# Fitting an antibody to the surface of HPr

The phosphocarrier protein HPr poses a mixed chemical problem: its exposed hydrophobic side chains lie among lysines and glutamates. A binder must cover nonpolar surface while giving nearby charges either a partner or access to water.

Target sequence: MASKTITMTNPTGLHTRPGGVFVAKAKEFESKVEVENEGKKVNGKSLLKLLSIGIKNGSEVTVHAEGPDADQAVEVLGELLATIRD

Starting antibody Fv: VH: EVQLVQSGAEVKKPGASVKVSCKASGYEYYFQNFHWVRQAPGQGLEWIGGIFHLAGRQKYRQKFQGRVTMTADTSTSTVYMELSSLRSEDTAVYYCARPPDDDDYSYGGHLLEVWGQGTLVTVSS VL: DVQVTQSPSSLSASVGDRVTITCRSSQSVKNWEDIGRLSWYLHKPGKAPQLLIYEAKKRQSGVPDRFSGSGSGTDFTLTISSLQPEDFATYYCMQGYGNKDTFGQGTKVEIK

Predicted structure:
């Protein structure tokens, strides 16, 4: 199991469009991907679930991955979350 | 609940292009993964490609690369497939399809849960 | 690319018969969680395809329990335990591994 924590800097947080970009990228990894915000951990390959955990500007978000490409997944997806903009 | 409604049948000449639409009704947030599949007369199902419209990403089967373009319009909840340089062997019923809204699997691990009604495209001289 | 081959290409059967259709992939479609990424579809002329089985052996909601799937890795089987009149159709497997979906050639199930 690998993980990486980042701070969300997108002023509008993680809404439908940036959420969709994240999910599409997450689906390229074989590993199981979860995203955690404020103790709520959800499937990072599900846009519905991802939108349900209220990620906003300033949120401390953790990407978790388990599987054959887990280390690469947390690094790539963590960086994506930290830099994503509308 | 979720329905995919496709545009009507088309008749085209060789060398022309066709653009088929697929409108998702009852769907508010989830235009991420749409796929196009066709069946020519007497043939099996053939995957053409897919679109992750919110990410602006497309994947096409090699034989269609350069002739197919898949796009989306979020304001109308509609995805499109345009096939150019049509040949008689492109005569087929074209389907749009999508996986479940909560698809957890890798990019290539799709299952096609919801299907449009199909659009007959006839290419003849 | 992963190739998927179905057999037989067609078969004749009577109502009540047990029918088996096989699907073989050129490479394993099993993911790291040991889940086979293979689905089965039913297709009748003039209608859209219908998903029957996903993850090799799970029935889609609303699919009768006479349909079952088995196998993992490279070899998969769809079984219809007691064929009904509405089951005469063409059946396709589809593999979803490796970022490209691939259908088998299809198996036409006809009335004997």
């Amino acid at each position: 199991m690998a993980s990486k924590t980042i701070t969300m800097t997108n002023p509008t947080g993680l809404h439908t469009r940036p959420g969709g970009v994240f999910v599409a990228k997450a689906k390229e990894f074989e590993s199981k991907v979860e995203v955690e915000n404020e103790g709520k951990k959800v499937n990072g390959k599900s846009l519905l679930k991802l939108l349900s955990i209220g990620i906003k500007n300033g949120s401390e978000v953790t990407v978790h991955a388990e599987g054959p490409d887990a280390d690469q997944a947390v690094e790539v997806l963590g960086e994506l979350l930290a830099t994503i903009r509308d | 609940e979720v329905q995919l409604v496709q545009s009507g049948a088309e008749v085209k000449k060789p060398g022309a292009s066709v653009k088929v639409s697929c409108k998702a009704s009852g769907y508010e947030y989830y235009f991420q993964n749409f796929h196009w599949v066709r069946q020519a007369p007497g043939q099996g199902l053939e995957w053409i490609g897919g679109i992750f419209h919110l990410a602006g990403r497309q994947k096409y089967r090699q034989k269609f690369q350069g002739r197919v373009t898949m796009t989306a319009d979020t304001s109308t909840s509609t995805v499109y497939m345009e096939l150019s340089s049509l040949r008689s062997e492109d005569t087929a019923v074209y389907y749009c399809a999508r996986p479940p809204d909560d698809d957890d699997y890798s990019y290539g691990g799709h299952l096609l849960e919801v299907w449009g009604q199909g659009t007959l495209v006839t290419v003849s001289s | 690319d992963v190739q998927v081959t179905q057999s037989p290409s067609s078969l004749s059967a009577s109502v009540g018969d047990r029918v088996t259709i096989t699907c073989r992939s050129s490479q394993s479609v099993k993911n790291w969680e040991d889940i086979g990424r293979l689905s089965w579809y039913l297709h009748k002329p003039g209608k859209a395809p219908q998903l029957l089985i996903y993850e090799a052996k799970k029935r889609q909601s609303g699919v009768p329990d006479r349909f079952s799937g088995s196998g993992s890795g490279t070899d998969f089987t769809l079984t219809i335990s007691s064929l009904q009149p509405e089951d005469f159709a063409t059946y396709y497997c589809m593999q979803g591994y490796g970022n490209k979906d691939t259908f088998g050639q299809g198996t036409k199930v006809e009335i004997k």

Heavy- and light-chain residues carry the prefixes H: and L:, target residues have none, and numbering is sequential along each chain. Every structure, gain, loss and neutral result described here was estimated by computation, not measured.

In the starting model, H:Leu54 rested against Gly20, and H:Arg57 formed a salt bridge with Glu28. H:Asp102 and H:Asp104 hydrogen-bonded to Ser46 and Asn43, respectively, while L:Trp32 and L:Arg37 engaged Glu30. Each round modified the current lead, initially this design, and was compared with it.

## Round 1: H:D102R and L:Y97Q

The variant with H:D102R in CDR-H3 and L:Y97Q in CDR-L3 was predicted to bind more weakly. The aspartate had hydrogen-bonded to Ser46, whereas the tyrosine only grazed Glu30. No reliable pose emerged, but an arginine near Lys49 may have been repelled.

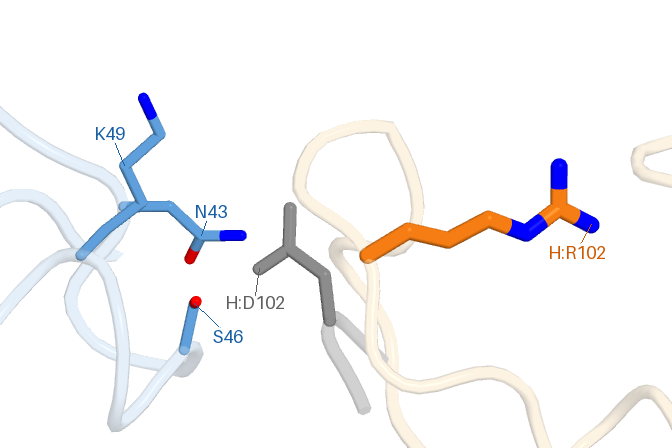
H:D102R near Asn43, Ser46 and Lys49, with the old side chain gray, the new one orange and target residues blue. Here and below, any dashes link polar atoms that lie close in one sampled model; the description keeps to bonds found in a majority of the models.

## Round 2: H:Y29R and L:N31D

Combining H:Y29R in CDR-H1 with L:N31D in CDR-L1 was predicted to be deleterious. The tyrosine had no stable contact, and the asparagine only brushed Glu30. A new carboxylate beside that glutamate could be unfavorable, although the variant's placement was too uncertain to tell.

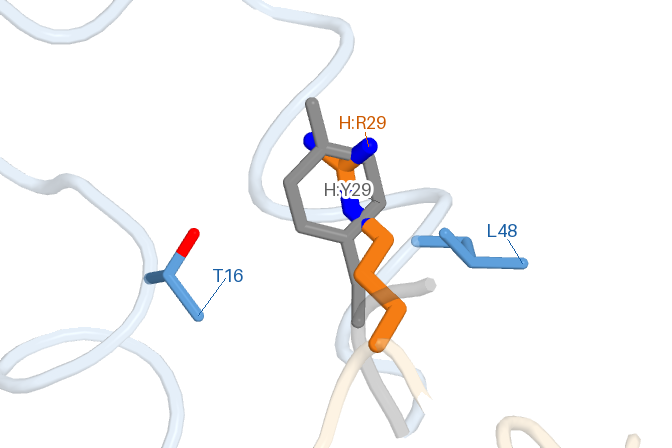
H:Y29R with the target's Thr16 and Leu48.

## Round 3: H:L54S and L:W32L

With H:L54S in CDR-H2 and L:W32L in CDR-L1, the antibody was predicted to bind more weakly. H:Leu54 had covered Gly20, while L:Trp32 had hydrogen-bonded to the Glu30 backbone and lain across Glu66, Gly67 and Pro68. The new contacts were unresolved, but both changes reduced nonpolar surface, and leucine lacks the indole's hydrogen-bond donor.

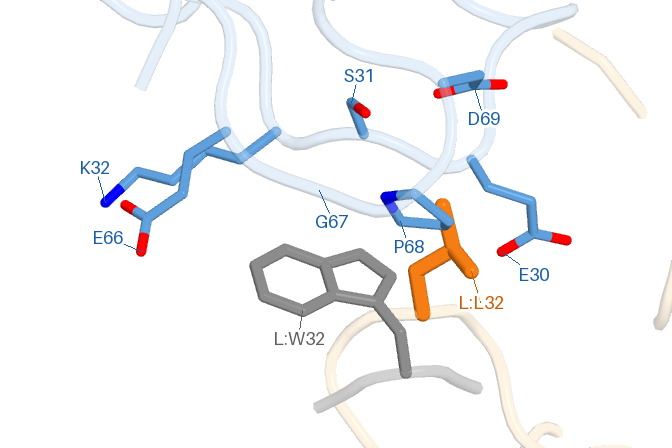
L:W32L laid onto the earlier pose, near Glu30, Glu66, Gly67 and Pro68.

## Round 4: H:Y30S and L:W32D

The pair H:Y30S and L:W32D was predicted to be deleterious. H:Tyr30, in CDR-H1, had only skimmed Leu47. With no dependable pose, the cause remained an inference: aspartate replaced the broad tryptophan ring with a negative charge near Glu30 and Glu66.

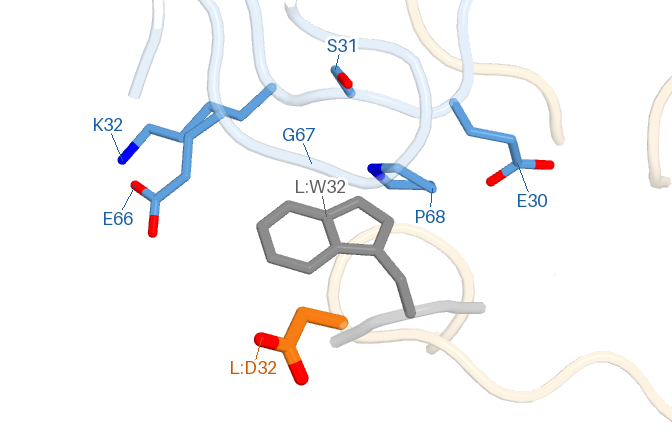
L:W32D laid onto the earlier pose, near Glu30, Lys32, Glu66 and Pro68.

## Round 5: H:Y30K and L:K58N

A design carrying H:Y30K and the CDR-L2 change L:K58N was predicted to bind more weakly. L:Lys58 had no persistent target contact, and the variant could not be placed reliably. Lysine at H:30 may have suited the hydrophobic neighborhood of Leu47 less well than tyrosine.

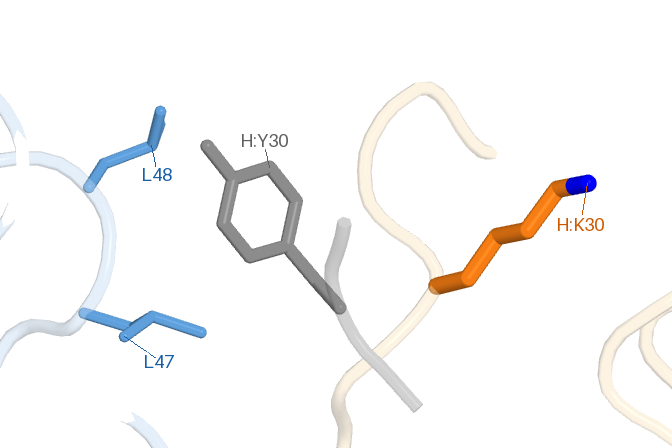
H:Y30K beside Leu47 and Leu48.

## Round 6: H:Y29S, H:R57S, H:Y105D and H:Y107W

Together, H:Y29S, H:R57S, H:Y105D and H:Y107W were predicted to be deleterious. Serine could not reproduce the H:Arg57 salt bridge to Glu28, although it removed a like charge near Lys25. Of the three tyrosines, only H:Tyr105 in CDR-H3 had even brushed the target, at Lys27. Four changes and an uncertain pose left the cause open, and the starting design remained the current lead.

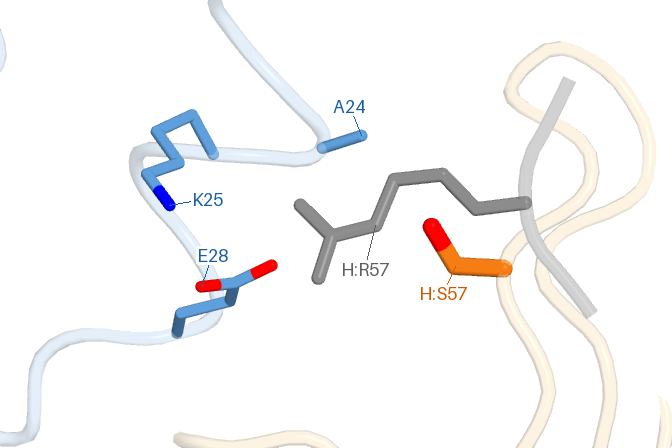
H:R57S near Ala24, Lys25 and Glu28.

## Round 7: H:G109L and L:G98R

The changes H:G109L in CDR-H3 and L:G98R in CDR-L3 were predicted to be beneficial, and both were carried forward. Neither position held a steady target contact before or after, so direct contacts did not explain the gain. Replacing flexible glycines may have restrained the loops. In the new lead, neighboring L:Tyr97 hydrogen-bonded to Glu30.

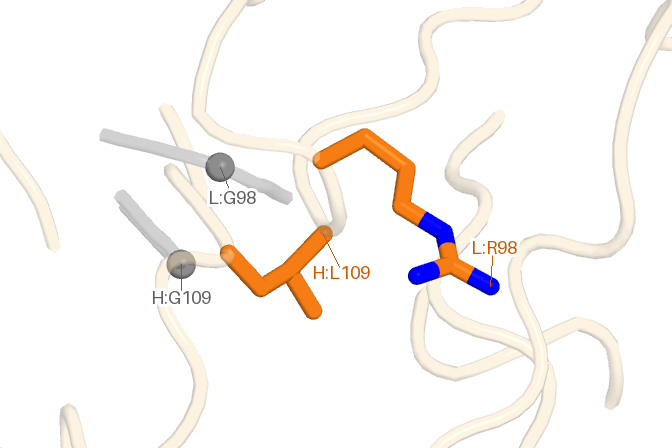
L:G98R and H:G109L, with no target residue close enough to be drawn.

## Round 8: H:Q32W, L:N31K, L:W32R and L:Y97L

The variant combining H:Q32W, L:N31K, L:W32R and L:Y97L was predicted to bind far more weakly. The first two positions had made no stable contacts, but L:Trp32 and L:Tyr97 had each packed against Glu30 and hydrogen-bonded to it. Removing both aromatics plausibly dismantled this patch, though no trustworthy pose was obtained.

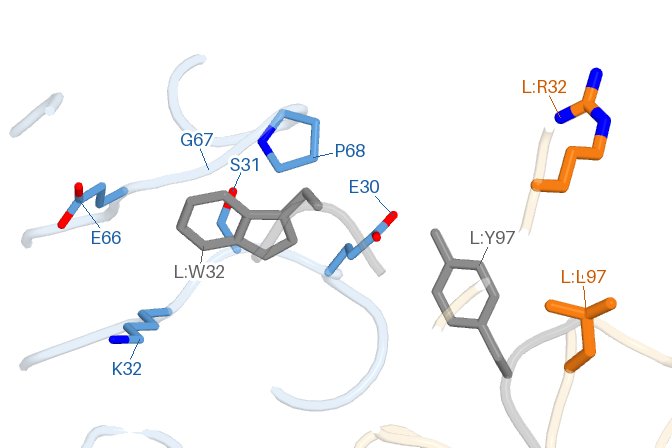
L:W32R and L:Y97L laid onto the earlier pose, near Glu30, Glu66 and Pro68.

## Round 9: H:H53P and H:A55L

With H:H53P and H:A55L in CDR-H2, the design was predicted to bind more tightly and became the current lead. Where alanine had scarcely reached Ala24, leucine packed against Val21, a good hydrophobic match. H:Leu54 moved from Gly20 to Thr16 and gained a backbone hydrogen bond to Arg17, while H:Asp102 formed a salt bridge with Lys49. H:Pro53, like the histidine, made no steady contact, but it may have contributed by shaping the loop.

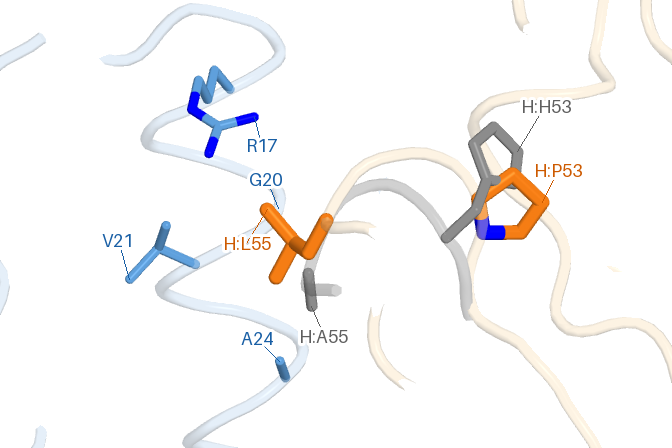
H:A55L and H:H53P near Arg17, Gly20, Val21 and Ala24, with the old binder laid onto the new pose.

## Round 10: H:N33D and H:P100G

The pairing of H:N33D in CDR-H1 and H:P100G in CDR-H3 was predicted to be roughly neutral and was not kept. Aspartate turned a glancing contact with Lys27 into a salt bridge, while position H:100 stayed off the target. Desolvation of the charges or added loop flexibility may have offset any benefit.

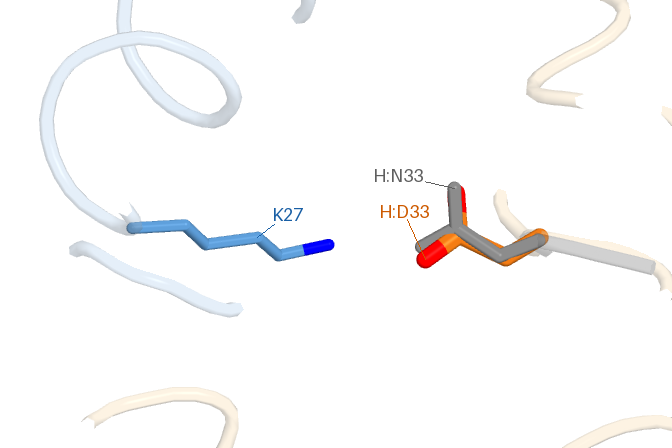
H:N33D beside Lys27.

## Round 11: H:E28N and H:F34I

The CDR-H1 changes H:E28N and H:F34I were predicted to be strongly deleterious. Neither position steadily touched HPr in either model. Nevertheless, H:Phe31 lost its packing against Leu48 and Leu51, and H:Leu54 lost its hydrogen bond to Arg17, although H:Leu55 gained contact with Ala24. This suggested an indirect effect on how the loops were supported.

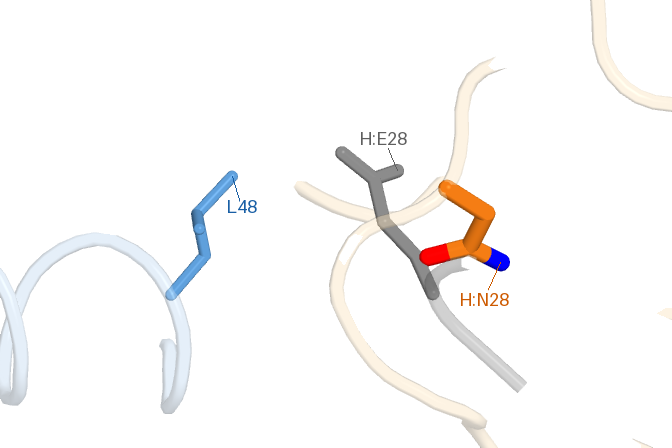
H:E28N with the target's Leu48.

## Round 12: H:E28N, H:N33D, H:R57L and L:G96N

The combination of H:E28N, H:N33D, H:R57L and L:G96N was predicted to be beneficial, and all four entered the current lead. Before and after, H:33 only grazed Lys27 and H:57 only grazed Ala24, so the arginine no longer had a salt bridge to lose. The other two positions made no stable contacts. H:Leu55 gained packing against Arg17, but no single change could be credited. The tolerance of H:E28N here pointed to H:F34I as the likelier problem in round 11.

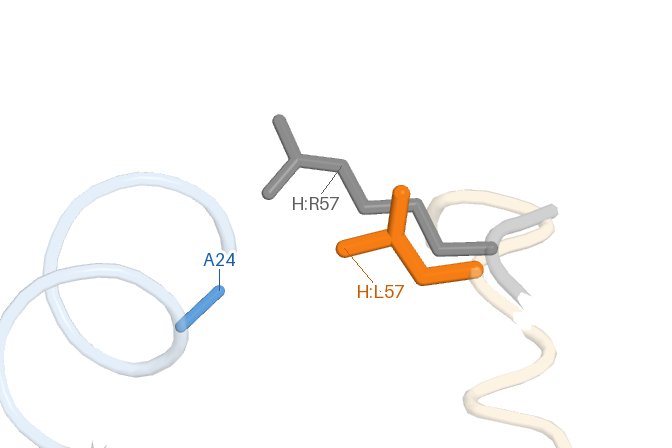
H:R57L beside Ala24.

## Round 13: H:L55V and H:D102R

The antibody bearing H:L55V and H:D102R was predicted to bind much more weakly. Valine kept Val21 but exchanged Arg17 for Gly20, and H:Phe52 gained packing against Ala24. Arginine at H:102 lost the packing and salt bridge with Lys49, and the bridge from L:Glu33 to Lys32 also disappeared. As in round 1, reversing the charge near Lys49 was a plausible liability.

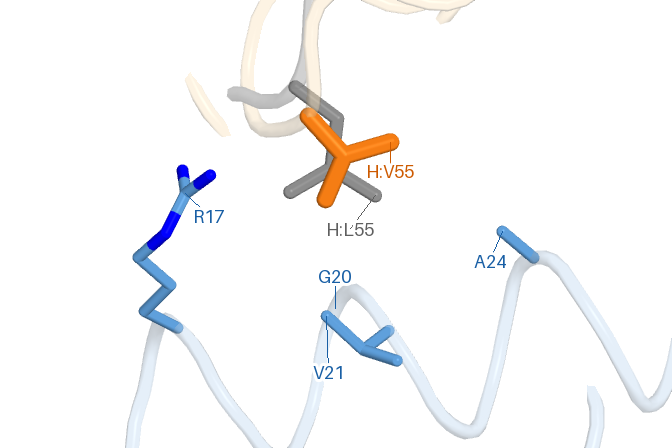
H:L55V among Arg17, Gly20, Val21 and Ala24.

## Round 14: H:L55V and L:Y97N

Pairing H:L55V with L:Y97N was predicted to be deleterious. Valine made the same exchange of contacts, and the shorter asparagine lost the tyrosine's hydrogen bond to Glu30. The milder loss than in round 13 suggested that H:D102R cost more than L:Y97N, although valine's own effect was never isolated.

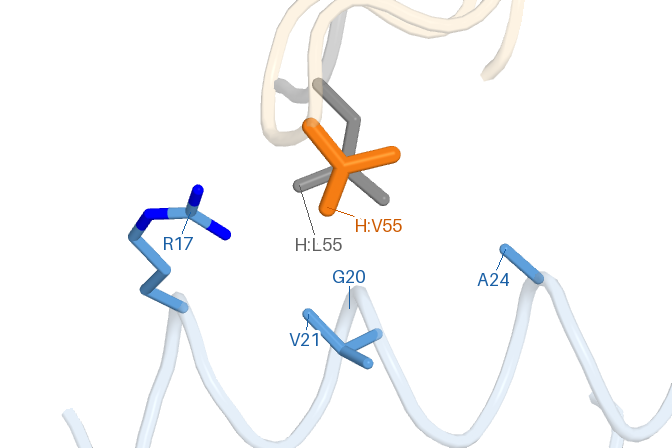
H:L55V with Arg17, Gly20, Val21 and Ala24.

## Round 15: H:L55A and H:S106P

With H:L55A and the CDR-H3 change H:S106P, the design was predicted to bind far more weakly. Alanine gave up Arg17 and Val21 for a faint contact with Ala24, and proline lost the serine's light touch on Lys27. Lost hydrophobic packing, a distorted loop or both apparently outweighed a new salt bridge from H:Asp33 to Lys27.

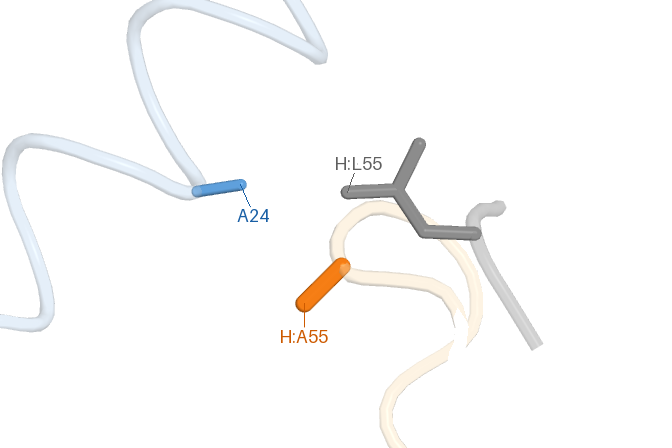
H:L55A near Ala24, with the old binder laid onto the new pose.

## Round 16: H:L54F and H:Y107N

The variant with H:L54F and H:Y107N was predicted to bind more weakly. Phenylalanine lay against Thr16 and Arg17, but the backbone hydrogen bond to Arg17 vanished, as did H:Leu55 packing on that residue. Unlike the tyrosine, H:Asn107 engaged Lys27, through packing and a hydrogen bond between backbones. H:Phe31, H:Asp33 and H:Asp104 also gained contacts with Thr16, Lys27 and Lys45, respectively. These additions may not have compensated for a poorer fit around Arg17.

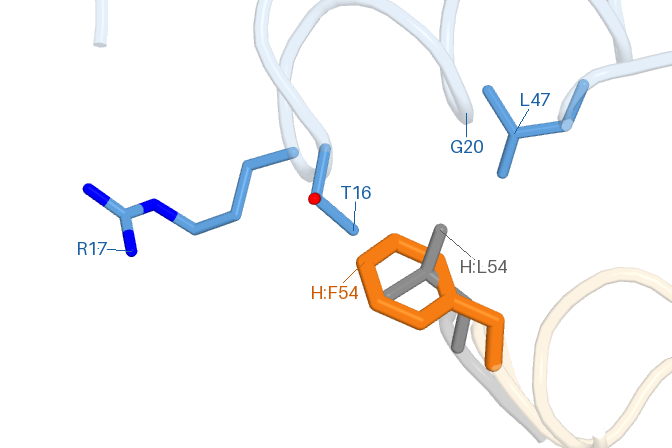
H:L54F near Thr16, Arg17, Gly20 and Leu47.

## What the predictions favored

The round 12 design was the best overall, retaining the changes from rounds 7, 9 and 12. It was predicted to bind far more tightly than the start, with moderate confidence in its modelled interface.

Final sequence: VH: EVQLVQSGAEVKKPGASVKVSCKASGYNYYFQDFHWVRQAPGQGLEWIGGIFPLLGLQKYRQKFQGRVTMTADTSTSTVYMELSSLRSEDTAVYYCARPPDDDDYSYGLHLLEVWGQGTLVTVSS VL: DVQVTQSPSSLSASVGDRVTITCRSSQSVKNWEDIGRLSWYLHKPGKAPQLLIYEAKKRQSGVPDRFSGSGSGTDFTLTISSLQPEDFATYYCMQNYRNKDTFGQGTKVEIK

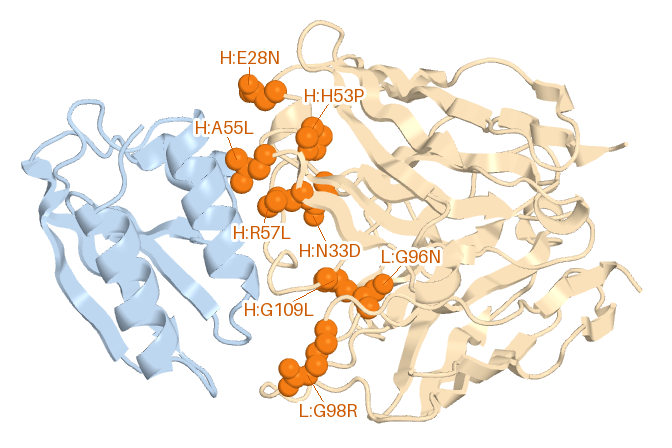
The final complex, with HPr pale blue, the antibody pale orange and side chains that differ from the start as orange spheres.

On the target's helices, the predictions favored aromatic and aliphatic side chains: H:Tyr30 and H:Leu54 against Thr16, H:Phe31 against Leu47, Leu48 and Leu51, and H:Leu55 spanning Arg17 and Val21. On its loops, they favored aromatics able to hydrogen-bond, with L:Trp32 and L:Tyr97 at Glu30 and the tryptophan also covering Glu66 through Pro68. Complementary charges completed the modelled interface, pairing H:Asp102 with Lys49, L:Glu33 with Lys32 and L:Arg98 with Glu30.

Although changes were always tested in combination, the predictions argued against a positive charge at H:102, smaller residues at H:55, and replacement of H:Tyr30, H:Leu54, L:Trp32, L:Tyr97 or the possibly supporting H:Phe34. Preserving the fit around Arg17, including its hydrogen bond with the H:Leu54 backbone, appeared more valuable than adding contacts to Lys27.